The starting design is a 77-residue minibinder that lays its first strand along the edge of a sheet in its target and rests its second helix on the sheet's face. The target is a colicin immunity protein from the Rhizobium/Agrobacterium group, possibly one domain of it. All structures and binding outcomes here are computed predictions, and none has been measured.

Target: MSIYGHWEVHVDAEDFFRMKRISITPDAAVEVCRLATERGLLISRIEGGLGDARGFESRLDCIWDGDDPPVDCHRMHQNNFHAATYVREKAGSHNAFVILAVPFDRTG

Starting design: NEEENIIDEEVMRIVFEAKGKEAILDAVRKEFKDGSVEVKVEYKNVPPKILKIVQSMIEANKLNRFELTKKIRKALQ

Backbone model:
Amino acid sequence: MSIYGHWEVHVDAEDFFRMKRISITPDAAVEVCRLATERGLLISRIEGGLGDARGFESRLDCIWDGDDPPVDCHRMHQNNFHAATYVREKAGSHNAFVILAVPFDRTG
Amino acid sequence: NEEENIIDEEVMRIVFEAKGKEAILDAVRKEFKDGSVEVKVEYKNVPPKILKIVQSMIEANKLNRFELTKKIRKALQ
């Protein structure tokens, strides 16, 4: 299968907020969780796995589910702190992460 | 050419343990300018119940990474 757009691994957390369908390094993922709070985003899902220049391979032993919006700012902060903690715990065995972040106050 | 008509593409490679074996599921979903969708799936050691989930998501036009991994994890529990 000739595959482009394999959720390429990025080292810069800011790429997460500019681009679609990327994976990021563990350090970048921790930073995304922190920056998400400043941007009013709730981390709702994290998947860890193995990534290289060709793409990202999800490992189902590394899935974290966050809260569902809407939440208040305090809960968003708590949620995103726990998300970052999870990434740190899994970074030793997983070299790349994909993250789903949604507005904290989204209804529906 | 056909690649120039692609407006969205999602690539999914998911690896998990099933029945004591490493299962690999590769899926590529392409959406074209005319609204048509093509999905290619390759797999190794994937249980039939998981393949049925994949097929159902394809038929419903709801295949994407996060929903797929969510459903696979649930099916393995």
């Amino acid at each position: 299968m000739s595959i482009y757009g394999h959720w390429e691994v990025h080292v810069d957390a800011e790429d997460f907020f500019r681009m679609k369908r990327i994976s990021i390094t563990p350090d970048a993922a921790v930073e995304v969780c922190r920056l998400a709070t400043e941007r009013g985003l709730l981390i709702s899902r994290i998947e860890g796995g193995l990534g290289d220049a060709r793409g990202f391979e999800s490992r189902l032993d590394c899935i974290w589910d966050g809260d569902d919006p809407p939440v208040d700012c305090h809960r968003m902060h708590q949620n995103n702190f726990h998300a970052a903690t999870y990434v740190r715990e899994k970074a030793g065995s997983h070299n790349a992460f994909v993250i789903l972040a949604v507005p904290f106050d989204r209804t529906g | 050419n056909e690649e120039e008509n692609i407006i969205d593409e999602e690539v999914m490679r998911i690896v998990f343990e099933a029945k004591g074996k490493e299962a690999i599921l590769d899926a590529v979903r392409k959406e074209f300018k005319d609204g048509s969708v093509e999905v290619k799936v390759e797999y190794k050691n994937v249980p039939p119940k998981i393949l049925k989930i994949v097929q159902s998501m394809i038929e419903a036009n709801k295949l994407n990474r996060f929903e797929l991994t969510k459903k696979i994890r649930k099916a393995l529990q």

Binder R13 and V15 pair backbones with target S58, while binder F66 sits among target W7, R45, E47, V98 and L100. Each trial makes swaps in the incumbent, the best design so far.

Trial 1. Binder A27 and F32, in the second strand, make no steady target contact. What does A27I + F32Y do?

Result: The calculation has no real preference, and the starting design stays. Neither larger side chain reaches the target, which probably explains the tie.

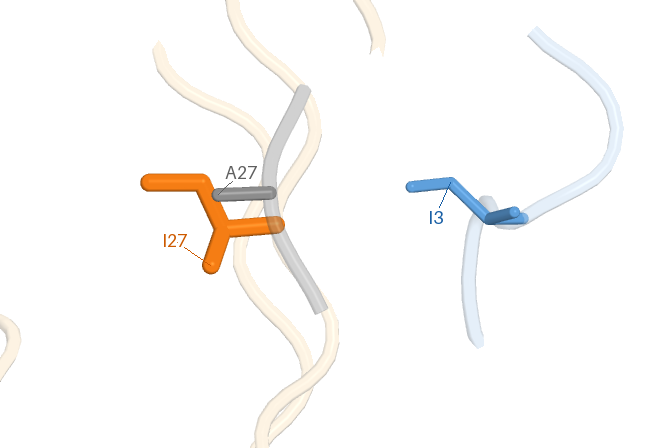
A27I near target I3, with the old side chain gray, the new one orange and target residues blue. Only one of the repeated predictions is pictured each time, with dashes for its possible hydrogen bonds; some don't hold up in repeat predictions, and the text doesn't count them.

Trial 2. Binder E9 hydrogen-bonds to target R21 through backbone, V11 touches target I3, H6 and W7, and R73 bridges to target D65 but lies near positive R45. How does E9I + V11M + R73Q fare?

Result: It is more likely to bind, by the model, and becomes the incumbent. I9 keeps the backbone bond and adds target M1 and I3, M11 has no steady contact, and Q73 hydrogen-bonds to target R45. Added nonpolar contact and relief of charge repulsion may both help.

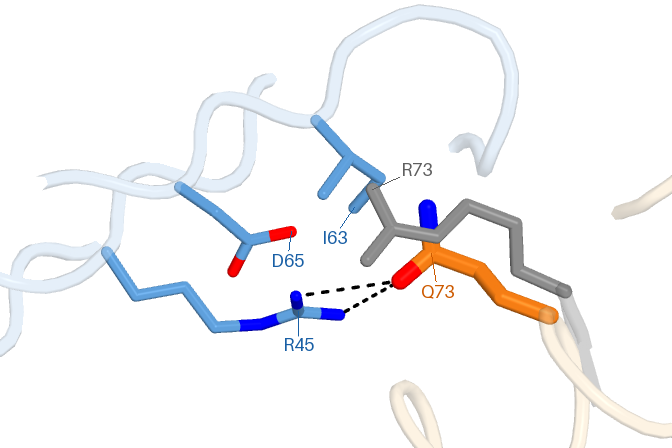
R73Q with target R45, I63 and D65.

Trial 3. Binder I9 touches target M1, I3 and R21, M11 is free, and F66 meets target R45, E47, V98, I99 and L100. What follows from I9E + M11E + F66L?

Result: The calculation disfavors it. E11 bonds to target G5's backbone, but E9 loses the nonpolar contacts and L66 reaches only target L100. Leucine may be too small for this site.

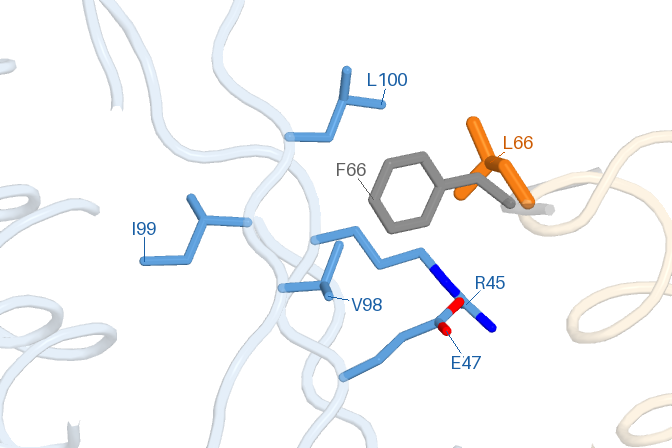
F66L with target R45, E47 and V98 to L100.

Trial 4. Binder N61, in a loop, has no steady partner, while helix residue R65 engages target E47, F56 and S58. What about N61R + R65L?

Result: Favored by the calculation, this is the new incumbent. R61 touches nothing steadily, L65 rests against target W7, and binder M11 now engages target H6 and W7. Nonpolar contact with the tryptophan may outweigh the lost salt bridge to E47.

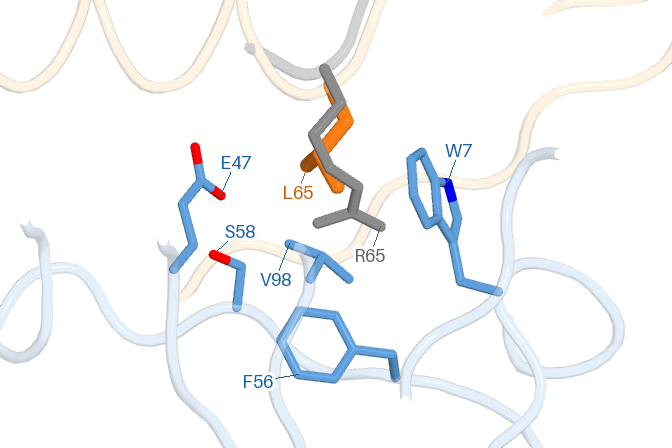
R65L with target W7, E47, F56 and S58.

Trial 5. Binder D8 forms a salt bridge with target R21, and V28 now has no steady contact. How does D8Y + V28L compare?

Result: It is far less likely to bind, by the model, which cannot place it reliably. Tyrosine cannot replace the charge pairing, though either swap could be responsible.

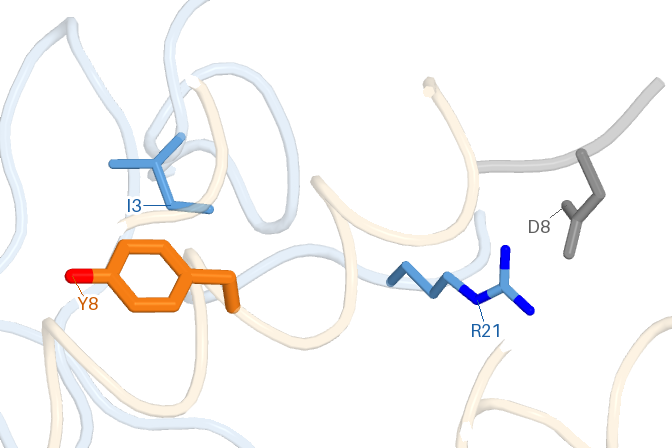
D8Y overlaid on the incumbent's pose, with target I3 and R21.

Trial 6. Binder E22 pairs with target R59, and L65 leans on target W7. What does E22K + L65A do?

Result: The calculation strongly disfavors it. K22 has no steady partner, and A65 only grazes target H6. Losing a salt bridge and nonpolar contact together probably explains the drop.

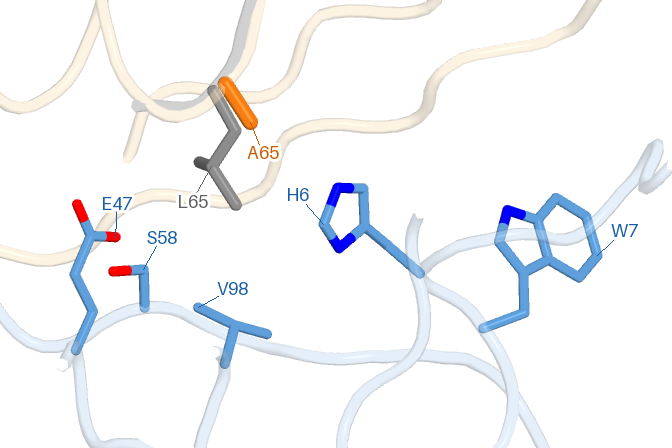
L65A with target H6, W7 and E47.

Trial 7. Binder E10 forms a salt bridge with target R21, while A27 is free. Where does E10R + A27L lead?

Result: Binding is much less likely, by the model. The pose shifts, both new residues meet target Y4, and binder D8 also loses its bridge to target R21. Placing arginine opposite arginine may drive the move.

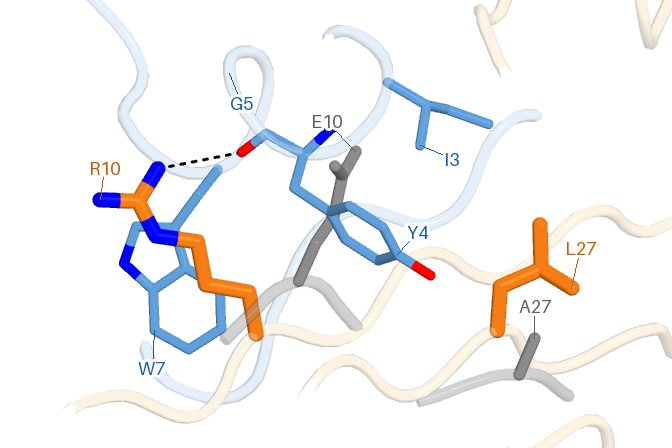
E10R + A27L with target I3, Y4, G5 and W7, the old binder overlaid on the new pose.

Trial 8. Binder M12 has no steady contact, while F66 lies among target W7, R45, E47 and V98 to L100. What about M12Q + F66P?

Result: It is heavily disfavored by the calculation, with no trustworthy placement. Proline removes the aromatic ring and may also distort the helix.

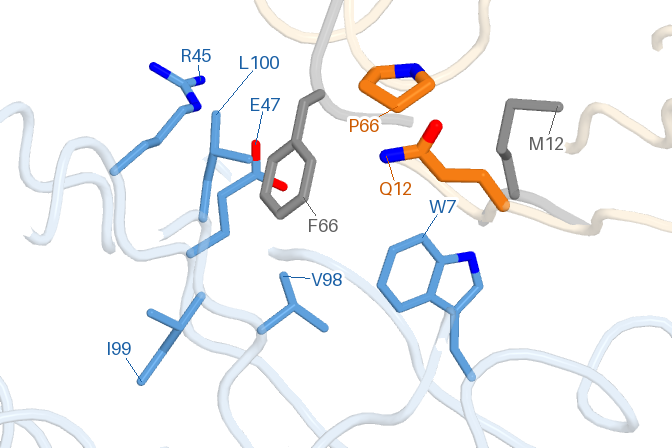
M12Q + F66P overlaid on the incumbent's pose, with target W7, R45, E47 and V98 to L100.

Trial 9. Binder I9 bonds to target R21, M11 touches target G5, H6 and W7, and L65 also meets W7. What happens when I9E + M11V + L65R restores their starting residues?

Result: By the model, binding becomes far less likely. E9 just brushes target R21, V11 touches only W7, and R65 returns to target F56 and S58. This suggests that the earlier gains owe something to these positions, without separating them.

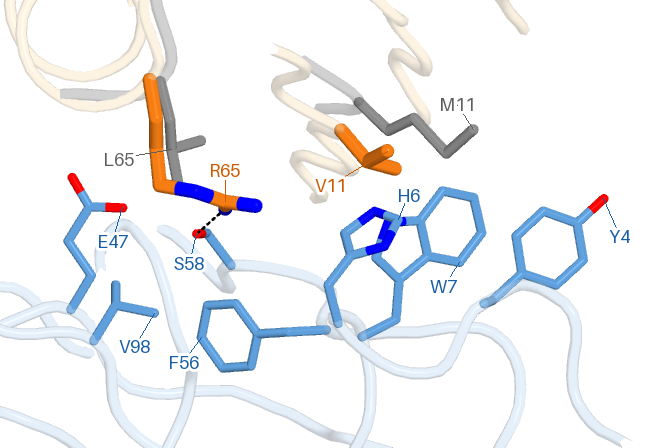
M11V + L65R with target H6, W7, F56 and S58.

Trial 10. Binder D8 and E22 pair with target R21 and R59, and F66 covers the patch around target V98. How does D8E + E22L + F66S fare?

Result: The calculation strongly disfavors it and settles on no dependable pose. D8E keeps its charge, so removing the other acid and the ring seems the likelier cause.

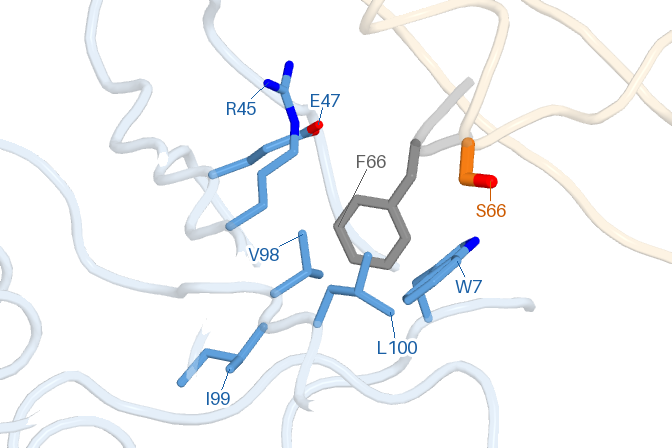
F66S overlaid on the incumbent's pose, with target W7, R45, E47 and V98 to L100.

Trial 11. Binder V28 is free, and L65 contacts target W7. What does V28F + L65F do?

Result: It is much less likely to bind, by the model, and its placement is uncertain. Either ring might crowd the interface or the binder's own fold, but no reliable contacts show which.

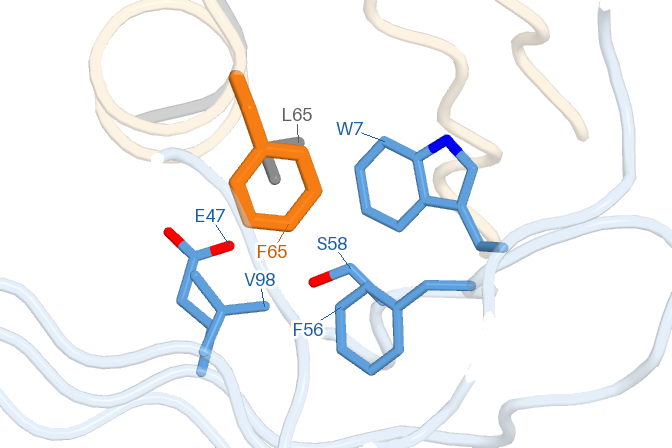
L65F with target W7, E47, F56 and S58.

Trial 12. Binder E10 pairs with target R21, and L65 rests on target W7. What follows from E10M + L65A?

Result: The pair is strongly disfavored by the calculation. Each new residue scarcely reaches its old partner, and binder F66 also loses target W7. Methionine lacks the charge, and alanine is probably too short.

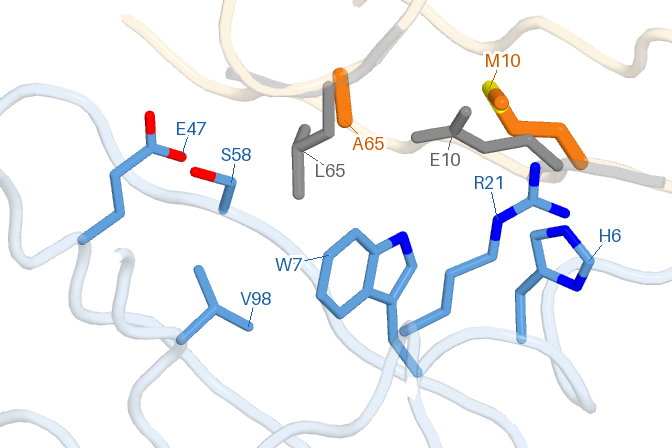
E10M + L65A with target H6, W7 and R21.

Trial 13. Binder M11 touches target G5 and H6 and bonds to W7, while I14 lies against target L60. What about M11R + I14V?

Result: The model rates it more likely to bind, so it becomes the incumbent. R11 adds a backbone-to-backbone bond with target G5, V14 keeps L60, and binder E10 gains a hydrogen bond to target W7. The strand may be better seated, though neither swap is tested alone.

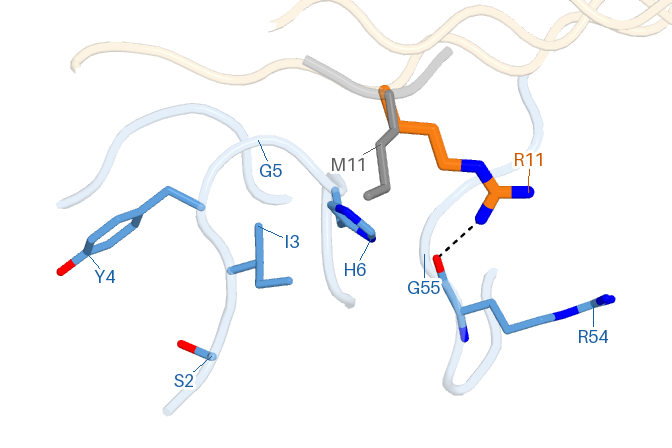
M11R with target Y4, G5, H6 and R54.

Trial 14. Binder R13 forms a salt bridge with target E57 and pairs backbones with S58, while K70 touches target R45. How does R13I + K70I compare?

Result: It is about as likely to bind, by the model, and the incumbent stays. I13 still touches target E57 and pairs with S58, and I70 still meets R45. The salt bridge appears dispensable here.

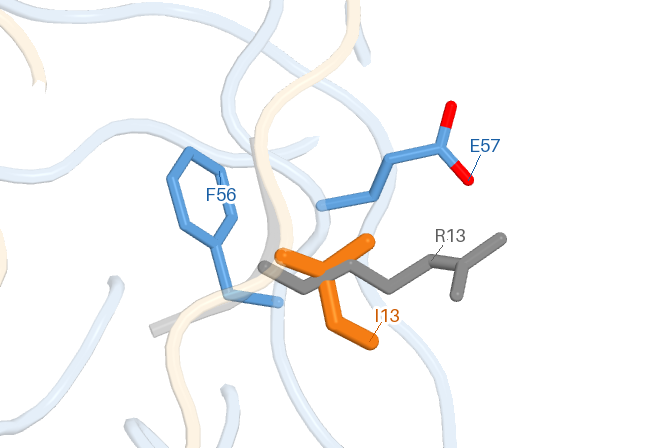
R13I with target F56 and E57.

Trial 15. Binder I9 touches target I3, Y4 and R21, while E10 engages target W7 and R21. What does I9F + E10R do?

Result: The calculation disfavors it. F9 meets target Y4 and H6 but loses the bond to R21, R10 sits near that positive residue, and binder R11 loses its backbone bonds. Repulsion and added bulk may unseat the strand.

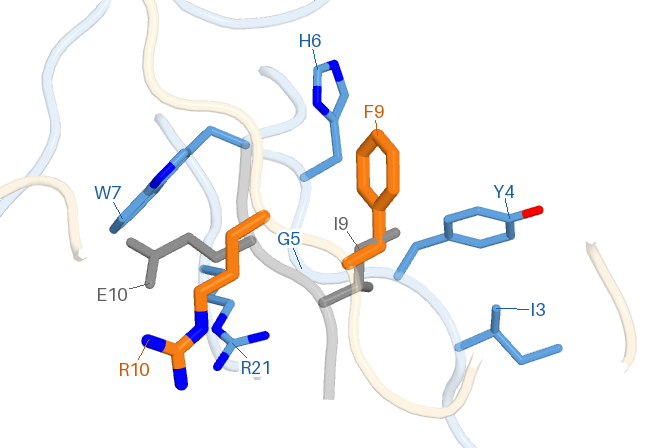
I9F + E10R with target Y4, H6, W7 and R21.

Trial 16. Binder E10 pairs with target R21, and F66 spans the patch from target W7 to L100. How does E10R + F66E fare?

Result: Binding is far less likely, by the model, and no reliable pose emerges. R10 would face a like charge, while E66 would put an acid beside target E47 and nonpolar residues.

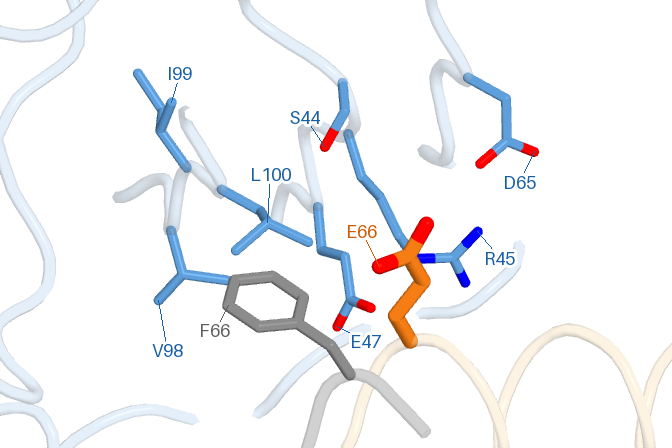
F66E overlaid on the incumbent's pose, with target R45, E47 and V98 to L100.

Trial 17. Binder I9 contacts target I3, Y4 and R21, and V14 touches target L60. What follows from I9V + V14A?

Result: The calculation heavily disfavors it and cannot place it with confidence. Both swaps trim nonpolar surface, and alanine may also weaken the strand.

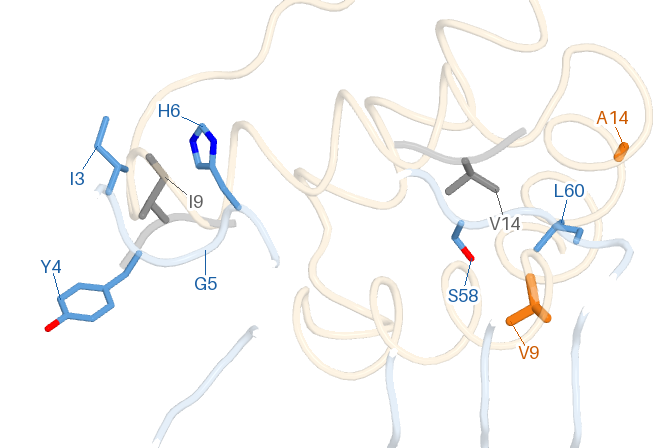
I9V + V14A overlaid on the incumbent's pose, with target I3, Y4 and L60.

Trial 18. Binder L65 meets target W7, and Q73 meets target I63. What about L65W + Q73M?

Result: It is much less likely to bind, by the model. Yet W65 adds target E47, F56 and S58, and M73 adds L60, while binder F66 loses target I99. The contacts do not explain so large a drop.

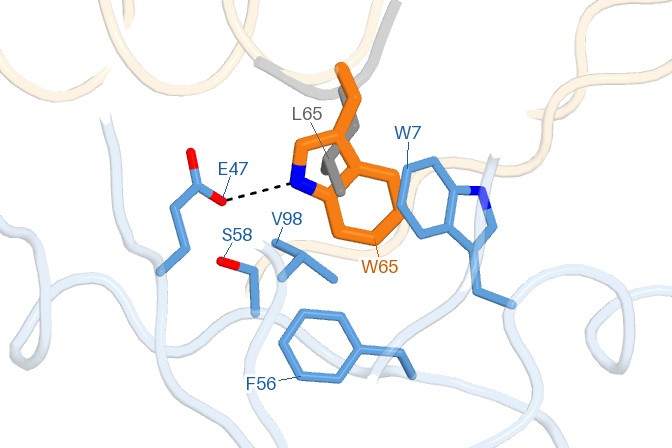
L65W with target W7, E47, F56 and S58.

The best design overall comes from trial 13 and carries E9I + V11R + I14V + N61R + R65L + R73Q. The calculation strongly favors it over the start and is confident of its interface.

Final design: NEEENIIDIERMRVVFEAKGKEAILDAVRKEFKDGSVEVKVEYKNVPPKILKIVQSMIEARKLNLFELTKKIQKALQ

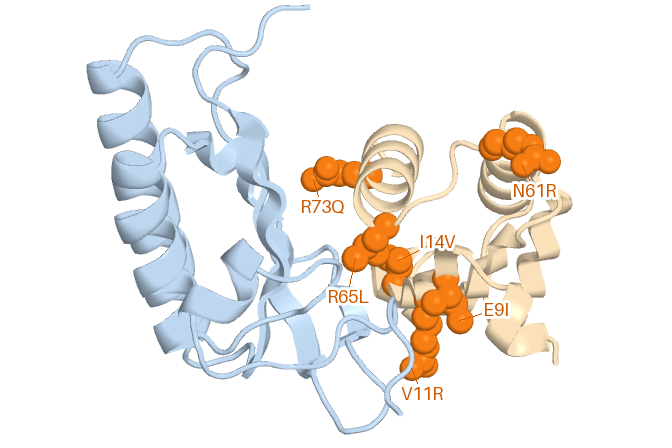
The final complex, with the target pale blue, the binder pale orange and side chains that differ from the start as orange spheres.

Although no swap is tested alone, the predictions favor a binder strand that bonds to target G5 and W7 through R11 and to target S58 and L60 through residues 13 and 15. They favor acids at binder positions 8 and 10 facing target R21, and at 22 facing target R59. Isoleucine at 9 suits target I3 and Y4, and a branched nonpolar residue at 14 suits target L60.

On the binder's helix, they favor phenylalanine at 66 over the patch around target V98, leucine at 65 against target W7, and neutral glutamine at 73. Binder T69, never varied, hydrogen-bonds to target R45 and E47, while positions 13 and 70 tolerate isoleucine. The predictions advise against a positive charge at 10, giving up the ring at 66, trimming 9 and 14 together, or putting alanine, arginine or an aromatic at 65.